# Mutating an antibody Fv against an ACT domain-containing protein

The target is an ACT domain-containing protein from an Acidobacteriota bacterium.

Target sequence: MAIMKQITVFLENVPGRLATLCNTLEERGVNLQAMTTSETSEYGVVRMIVDDVDAATEALKQVELPFSIVDVLGVEFPDKPGALGKVTLQLANAGVNVDYAYITVASDSGNALGVFKVADPPKAEAILLSASSEDQ

Starting heavy and light chains, each numbered sequentially: VH: EVQLLESGPGLVKPSQTLSLTCTVSGGSISSENFDWSWIRQHPGKGLEWIGYIDSKGKTEYNPSLKSRVAMSVDTSKNQFSLTLSSVTAADTAVYYCARGYSVLYAVDIWGQGTLVTVSS VL: DIQMTQSPSSLSASVGDRVTIACRASQSVEDQLNWYQQKPGKAPKLLIYAMDERDSGVPSRFSGSGSGTDFTLTISSVRPEDFATYFCQQTYSEPWTFGQGTKVDIK

Structure prediction before any mutation:
């Protein structure tokens, strides 16, 4: 479980823009660990976790794309029925609102990796660690 | 480092045409990632968007000004321009040129601004 | 035109105070809401775009929130350099319109 940096990139709703973004990062040796996309009526939103945030942001500046960086909570859990539900219930019981989340496979373990946008990632991490130590 | 600088006369007589040019340095006006805007700030008041032009010359203008406004881009000089016809004292303002993202229209770079006074 | 209304029109704060500025749109602008900082005699500077996304180099004490019609800019612990006028702007529907501004004075 870790506090991670998420890069958010804003793209036109035009075919090929996401592929260009991914190729730009690949050309600079940046590995995408997690990604999700969403759209508004006017633009697409790409949220991603990368292995080298500094390299990614330099690439984004060079190609002049709008982006931002925010702290998010990363949680590894077993890729089994009910595992995500336990994590989300622990957050809900502690009054932690989740603005959004996305799930991928953790690169090293094959577990699920959940990425959660919350108002206070360190506080949410502390809550989940306390709940984990109370479990047997 | 991208910078924008406004140029043009600071005093214009009523009924004449105000003409301003923005010079872009440290970046290309031809980039499809940006739209180029004019925004003005009236003395002691808020900001008013005048319009934007994209790298291909497509324009969008504030409807309140549309009949008097024209914008153009000159890629060979890395410049874009504003004309505002039939000016009155109400057009007295600080005029900013600005760069905004095409995808969000958020203005990420502003020129320093130039005061244009409309007076007899 | 979408009217943007800021409140308060001005405020005074001590260094370290939490400052909040409200911006209300006359109709929904979804998340297409930007915030700018303008110091006397200077051009505005982008702080926040797309409602809650900080521009590169903007200190983390600045944050945006809200949705639809009601938006807030927050400075979690105000510093002397935060003395400025702050503007919201919608880019959902042309013409792009700005709020009237909120002046923040540091005591």
């Amino acid at each position: 479980m870790a506090i991670m940096k998420q890069i958010t990139v804003f793209l036109e709703n035009v075919p090929g823009r996401l592929a260009t973004l991914c190729n730009t990062l690949e050309e600079r040796g940046v590995n995408l660990q997690a990604m999700t996309t969403s759209e508004t009526s006017e633009y697409g939103v790409v949220r991603m976790i990368v292995d080298d945030v500094d390299a990614a942001t330099e690439a984004l500046k060079q190609v002049e794309l709008p982006f931002s960086i925010v702290d998010v909570l990363g949680v590894e859990f077993p890729d089994k029925p009910g595992a995500l539900g336990k994590v989300t219930l622990q957050l809900a019981n502690a009054g932690v609102n989740v603005d959004y989340a996305y799930i991928t496979v953790a690169s090293d373990s094959g577990n699920a990796l959940g990425v959660f946008k919350v108002a206070d990632p360190p506080k949410a991490e502390a809550i989940l660690l306390s709940a984990s130590s109370e479990d047997q | 480092e991208v910078q924008l600088l406004e140029s043009g006369p600071g005093l214009v007589k009523p009924s004449q045409t105000l003409s301003l040019t923005c010079t872009v340095s440290g970046g290309s006006i031809s980039s499809e990632n940006f739209d180029w805007s004019w925004i003005r700030q009236h003395p002691g008041k808020g900001l008013e968007w005048i319009g934007y032009i994209d790298s291909k010359g497509k324009t969008e203008y504030n409807p309140s000004l549309k009949s008097r406004v024209a914008m153009s881009v000159d890629t060979s000089k890395n410049q874009f321009s504003l004309t505002l016809s039939s000016v009155t004292a109400a057009d007295t303002a600080v005029y900013y040129c600005a760069r905004g993202y095409s995808v969000l229209y958020a203005v990420d770079i502003w020129g320093q601004g130039t005061l244009v006074t409309v007076s007899s | 035109d979408i009217q943007m209304t800021q409140s308060p029109s001005s405020l005074s704060a001590s260094v370290g105070d939490r400052v909040t500025i409200a911006c209300r749109a006359s109709q929904s602008v979804e998340d297409q809401l930007n915030w700018y900082q303008q110091k006397p005699g200077k051009a505005p500077k982008l702080l926040i775009y797309a409602m809650d996304e900080r521009d590169s180099g903007v200190p983390s004490r600045f944050s945006g929130s809200g949705s639809g019609t009601d938006f807030t800019l927050t400075i979690s612990s105000v510093r002397p350099e935060d003395f400025a006028t702050y503007f919201c702007q919608q880019t959902y529907s042309e013409p792009w319109t700005f709020g009237q501004g909120t002046k923040v004075d540091i005591k």

All structures and changes in binding described here are computed predictions, not measurements.

## Step 1: Light Glu30 to Leu

Light Glu30, in CDR-L1, only grazes the target's Thr40 and Ser41. Compared with the starting design, Glu30 to Leu is predicted to reduce affinity.

The mutant has no reliable modelled pose, so its contacts are unknown. A hydrocarbon side chain may be a poor match for these small polar neighbours. The starting design remains the incumbent.

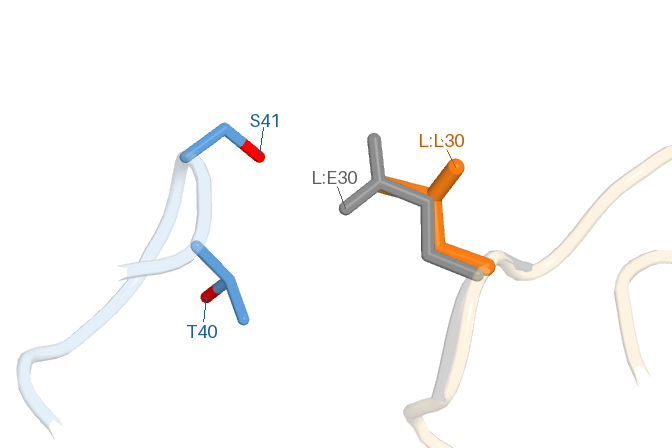
Light Glu30 to Leu beside target Thr40 and Ser41, with the old side chain gray, the new one orange and target residues blue. Dashes in these pictures mark polar contacts in a single prediction; a bond that most other predictions lack is treated as absent in the text.

## Step 2: Heavy Leu104 to Asp, light Arg54 to Ile, light Tyr92 to Phe

Heavy Leu104, in CDR-H3, packs against target Phe10, Tyr43 and Pro66. Light Arg54 brushes target Phe67 and Ser68, and light Tyr92 brushes target Ser41. With all three mutations applied, binding is presumably reduced.

The complex cannot be modelled with confidence. Asp104 is the natural suspect, since it would put a charge among nonpolar rings, but its effect is not isolated. All three mutations are dropped.

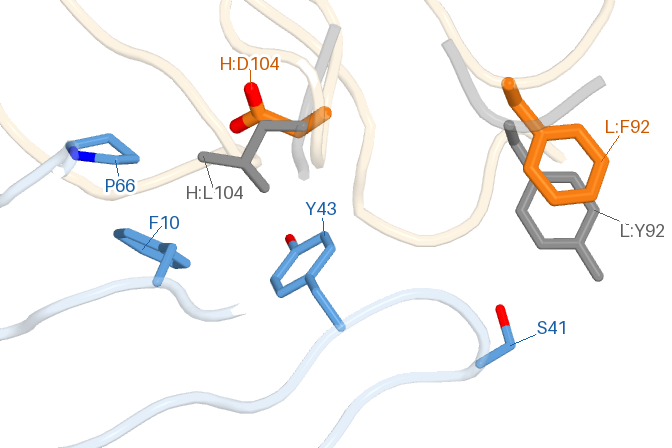
Heavy Leu104 to Asp and light Tyr92 to Phe, with target Phe10, Ser41, Tyr43 and Pro66.

## Step 3: Heavy Val103 to Asn, light Arg54 to Tyr

Heavy Val103, in CDR-H3, nestles among target Phe10, Leu11, Glu12, Tyr43 and Pro66, while light Arg54 lies at the edge of target Phe67 and Ser68. Mutating them to Asn and Tyr, respectively, impairs predicted binding.

Again no dependable pose emerges. A polar amide could be costly in the largely hydrophobic pocket around heavy position 103, though the loss of light Arg54 may also contribute. Neither mutation is kept.

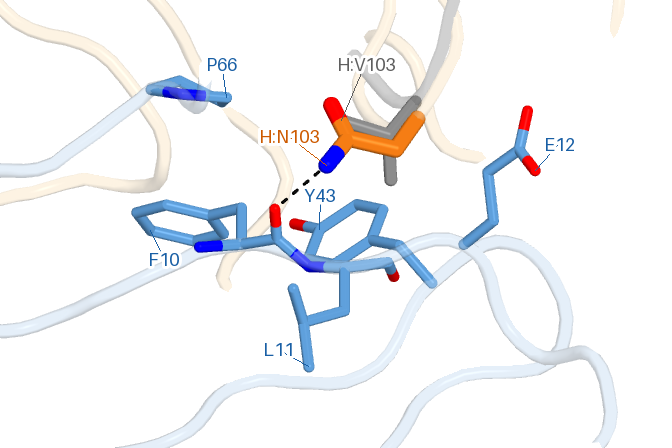
Heavy Val103 to Asn among target Phe10, Leu11, Glu12, Tyr43 and Pro66.

## Step 4: Light Glu53 to Tyr

Light Glu53, in CDR-L2, rests on the target's strand residues Phe10 and Ser68 and hydrogen bonds to the serine. Engineered into the incumbent, Glu53 to Tyr tightens binding in the model.

The tyrosine packs against target Thr8, Phe10, Ser68 and Val70 and hydrogen bonds to target Arg47. The backbone of neighbouring light Arg54 now bonds to Ser68. An uncharged side chain probably suits the surface around Phe10 better than a carboxylate does. This variant becomes the incumbent.

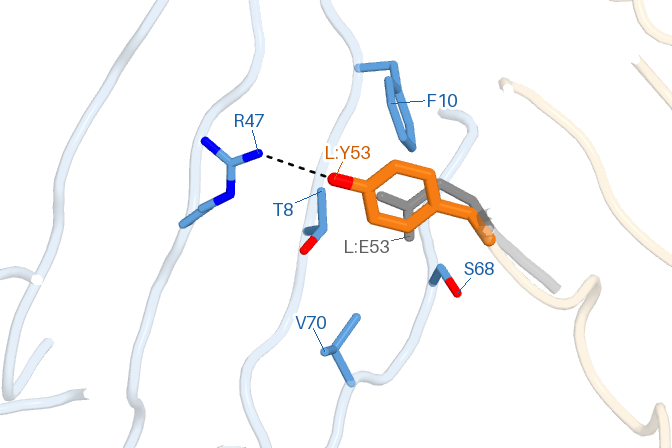
Light Glu53 to Tyr, with target Thr8, Phe10, Arg47, Ser68 and Val70.

## Step 5: Heavy Glu32 to Gly, heavy Phe34 to Leu

In CDR-H1, heavy Glu32 makes only glancing contact with target Glu12, and heavy Phe34 lies against target Glu64. The variant with Gly32 and Leu34 is predicted to engage the target more strongly than the incumbent does.

Gly32 has no persistent contact, and Leu34 still packs against Glu64. Heavy Tyr101 now reaches Glu64 too, and light Glu30 gains a hydrogen bond to target Ser41. The smaller side chains may let the loops settle closer, but their separate contributions are unknown. Both are carried forward.

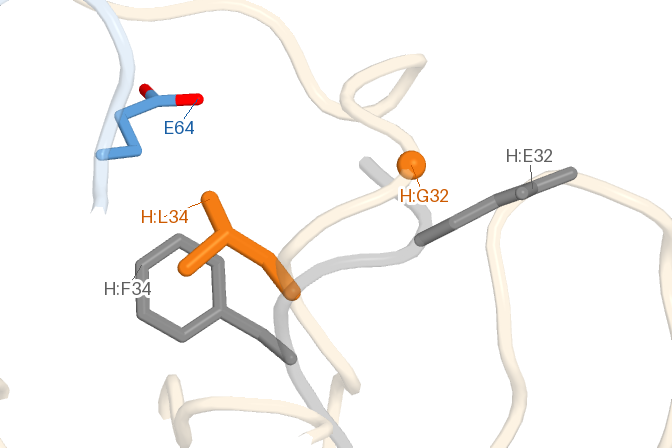
Heavy Phe34 to Leu and heavy Glu32 to Gly, with target Glu64.

## Step 6: Heavy Ser31 to Gly, heavy Asn33 to Tyr, light Arg54 to Val

Heavy Ser31 hydrogen bonds to target Glu64, and heavy Asn33 to the backbone of target Val63. Light Arg54 bonds through its own backbone to target Ser68. Compared with the incumbent, the three mutations together are predicted to reduce affinity sharply.

No trustworthy pose is found. Glycine has no hydroxyl to offer Glu64, and a bulky tyrosine is unlikely to reproduce the asparagine's bond, so CDR-H1 plausibly loses its polar anchors. Light Val54 could share the blame. The incumbent stands.

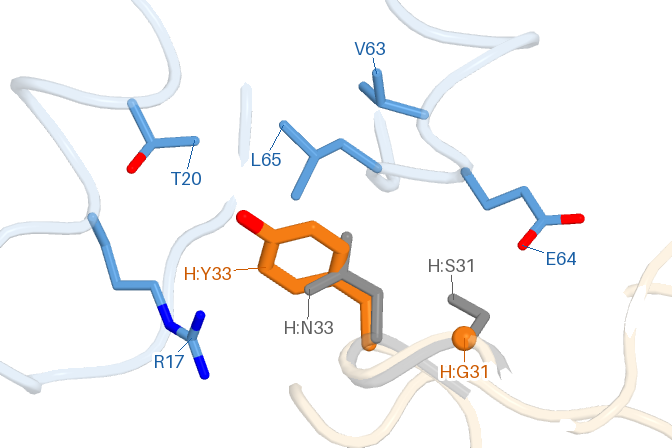
Heavy Asn33 to Tyr and heavy Ser31 to Gly, with target Arg17, Thr20, Val63, Glu64 and Leu65.

## Step 7: Light Tyr49 to Phe

Light Tyr49, a framework residue just before CDR-L2, packs against target Phe10 and hydrogen bonds to the backbone of target Phe67. With Tyr49 to Phe applied, binding is presumably enhanced.

The ring keeps Phe10 and adds target Ser68, while heavy Asn33 gains packing against target Glu64. The lost hydrogen bond may have done little to repay the cost of removing water from the hydroxyl, leaving a plain ring the better fit. Phe49 joins the incumbent.

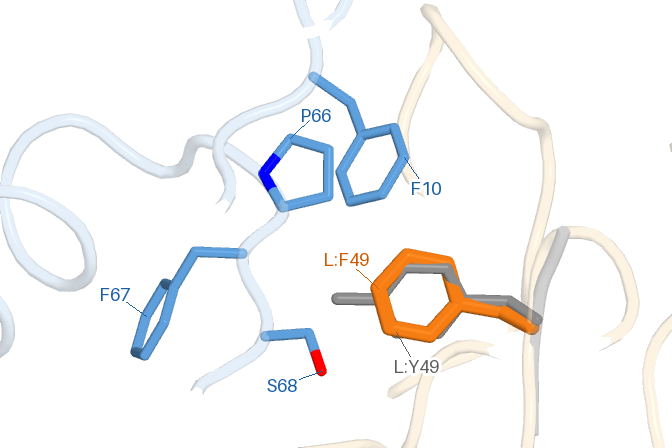
Light Tyr49 to Phe, with target Phe10, Pro66, Phe67 and Ser68.

## Step 8: Heavy Gly32 to Asp

Heavy Gly32 has no lasting contact with the target. Mutating it to Asp doesn't appreciably move predicted binding.

The aspartate also stays out of contact, which probably explains the tolerance. It suggests, too, that simply removing a negative charge here was not the source of the gain in step 5. The incumbent keeps Gly32.

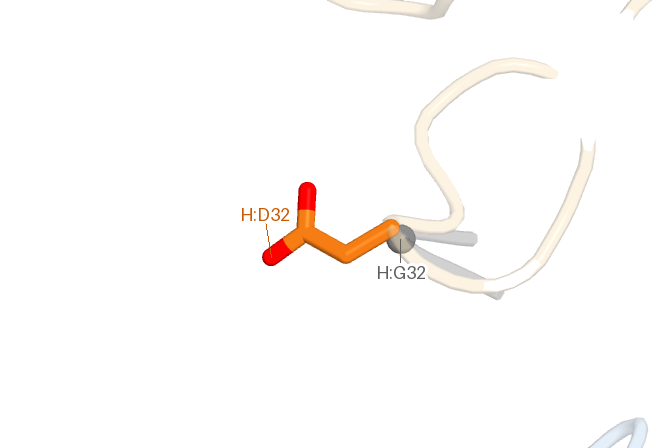
Heavy Gly32 to Asp, with no target residue close enough to be drawn.

## Step 9: Light Asp31 to Val

Light Asp31, in CDR-L1, hydrogen bonds to target Tyr43. Engineered into the incumbent, Asp31 to Val roughly preserves computed binding.

Valine only skims Tyr43, and the bond from light Glu30 to target Ser41 disappears. Meanwhile light Phe49 gains packing against target Pro66 and Phe67. Either these changes offset each other or the CDR-L1 hydrogen bonds contribute little. The mutation is not retained.

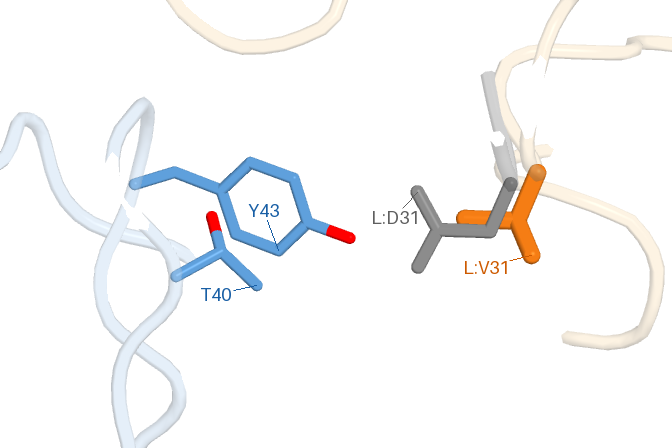
Light Asp31 to Val, with target Thr40 and Tyr43.

## Step 10: Light Tyr53 to Phe

In the incumbent, light Tyr53 covers target Thr8, Phe10 and Ser68 and hydrogen bonds to target Arg47. The Phe53 variant is expected to engage the target about as strongly as the incumbent does.

Phenylalanine keeps the packing without the hydrogen bond, and light Phe49 picks up target Phe67. The bond to Arg47 therefore looks dispensable. Tyr53 stays in the incumbent.

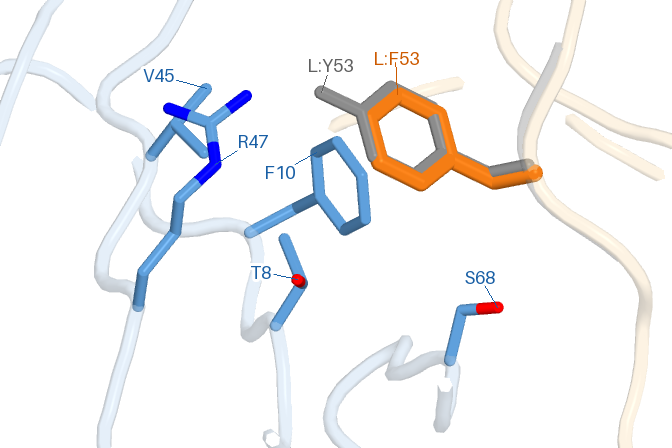
Light Tyr53 to Phe, with target Thr8, Phe10, Val45, Arg47 and Ser68.

## Step 11: Heavy Tyr101 to Leu

Heavy Tyr101, in CDR-H3, lies along the target loop formed by Glu64, Leu65 and Pro66. Compared with the incumbent, Tyr101 to Leu is predicted to reduce affinity.

Leucine touches only Pro66. Flat aromatic faces stack well against proline, and a branched aliphatic side chain probably makes a poorer partner. The mutation is discarded.

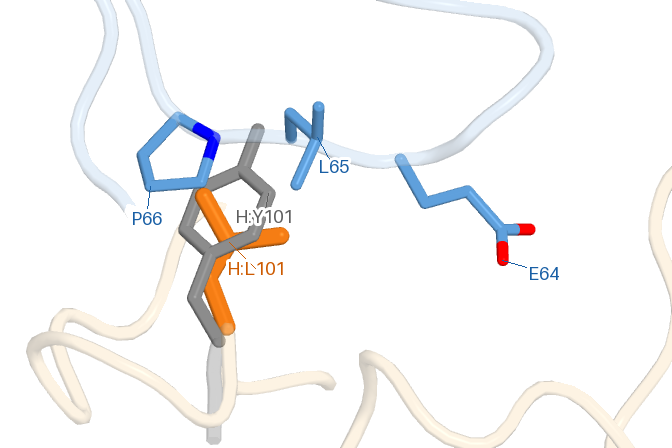
Heavy Tyr101 to Leu, with target Glu64, Leu65 and Pro66.

## Step 12: Light Ser56 to Gln

Light Ser56, in CDR-L2, sits against target Phe67. With Ser56 to Gln applied, binding is presumably maintained.

Glutamine makes the same contact and adds none, so its extra length may simply extend into solvent. The incumbent is unchanged.

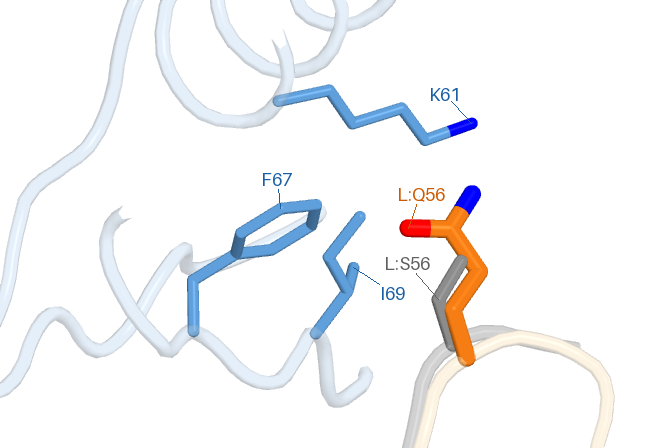
Light Ser56 to Gln, with target Lys61, Phe67 and Ile69.

## Step 13: Heavy Val103 to Ile

Heavy Val103 still occupies the pocket lined by target Phe10, Leu11, Glu12, Tyr43 and Pro66. Mutating it to Ile leaves predicted binding about where it is.

Isoleucine keeps these contacts except Tyr43. Light Phe49 gains target Phe67, and light Glu30 loses its bond to target Ser41. The pocket seems to accept another branched hydrophobic residue without rewarding the added bulk. Val103 remains.

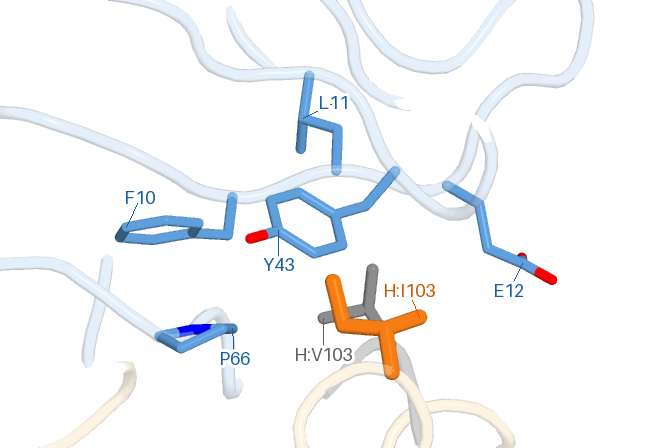
Heavy Val103 to Ile among target Phe10, Leu11, Glu12, Tyr43 and Pro66.

## Step 14: Heavy Gly32 to Asp, heavy Tyr101 to Trp, light Tyr53 to Ala

Heavy Gly32 makes no steady contact, and heavy Tyr101 spans target Glu64, Leu65 and Pro66. Light Tyr53 packs against target Thr8, Phe10 and Ser68 and bonds to target Arg47. Engineered into the incumbent, the three mutations tighten modelled binding.

Asp32 stays clear of the target, Trp101 packs only against Pro66, and Ala53 only against Phe10. Light Phe49 gains Pro66 and Phe67, and light Ala50 gains Phe10. Light Glu30 and Asp31 lose their hydrogen bonds to target Ser41 and Tyr43.

Asp32 made little difference alone in step 8, which points toward the other two mutations without separating them. The broad indole may stack better on Pro66, and the small alanine may let its neighbours approach more closely, but the contacts alone do not establish the cause. All three mutations are kept.

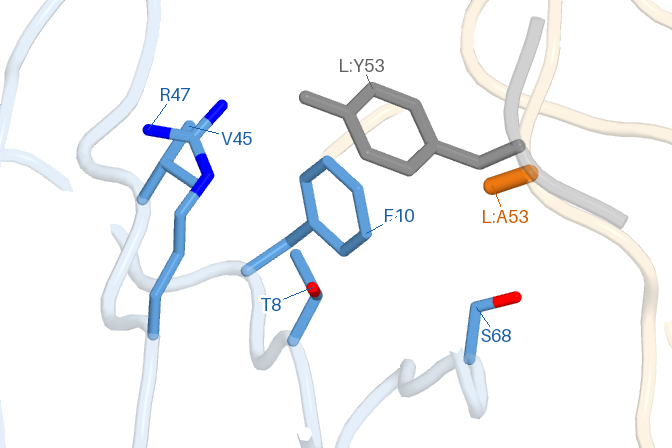
Light Tyr53 to Ala, with target Thr8, Phe10, Val45, Arg47 and Ser68.

## The final design

The step 14 variant is the best overall, with a confidently modelled interface and far better predicted binding than the start. Its net mutations are heavy Glu32 to Asp, Phe34 to Leu and Tyr101 to Trp, and light Tyr49 to Phe and Glu53 to Ala.

Final sequences: VH: EVQLLESGPGLVKPSQTLSLTCTVSGGSISSDNLDWSWIRQHPGKGLEWIGYIDSKGKTEYNPSLKSRVAMSVDTSKNQFSLTLSSVTAADTAVYYCARGWSVLYAVDIWGQGTLVTVSS VL: DIQMTQSPSSLSASVGDRVTIACRASQSVEDQLNWYQQKPGKAPKLLIFAMDARDSGVPSRFSGSGSGTDFTLTISSVRPEDFATYFCQQTYSEPWTFGQGTKVDIK

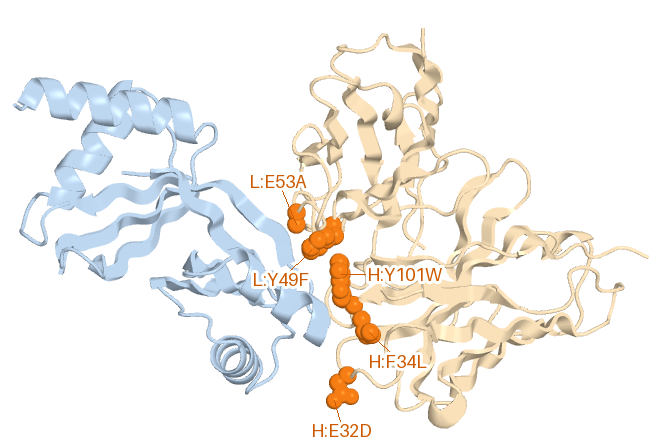
The whole final complex, with the target pale blue, the binder pale orange and the side chains that differ from the start as orange spheres.

## What this target wants from a binder

The predictions favor hydrophobic cover over target Phe10, Tyr43 and Pro66. Heavy position 103 suits Val or Ile, heavy Leu104 packs against Phe10 and Tyr43, and heavy position 101 prefers an aromatic ring against Pro66. On the light chain, Phe is favored over Tyr at 49, with Ala50 and an uncharged residue at 53 also covering Phe10. Position 53 need not be large, at least alongside heavy Trp101.

Polar contacts surround this core. In the final model, target Glu64 takes a hydrogen bond from heavy Ser31, a salt bridge from heavy Arg99 and packing from heavy Leu34. Heavy Asn33 bonds to the backbone of target Val63, heavy Ser102 to target Glu12, and the backbone of light Arg54 to target Ser68. Heavy position 32 and light positions 31 and 56 tolerate the substitutions tried.

The predictions disfavor Leu at heavy 101 or light 30. They also caution against polar or charged residues at heavy 103 and 104, and against replacing heavy Ser31, heavy Asn33 or light Arg54, although those mutations appear only in combinations and none can be blamed alone.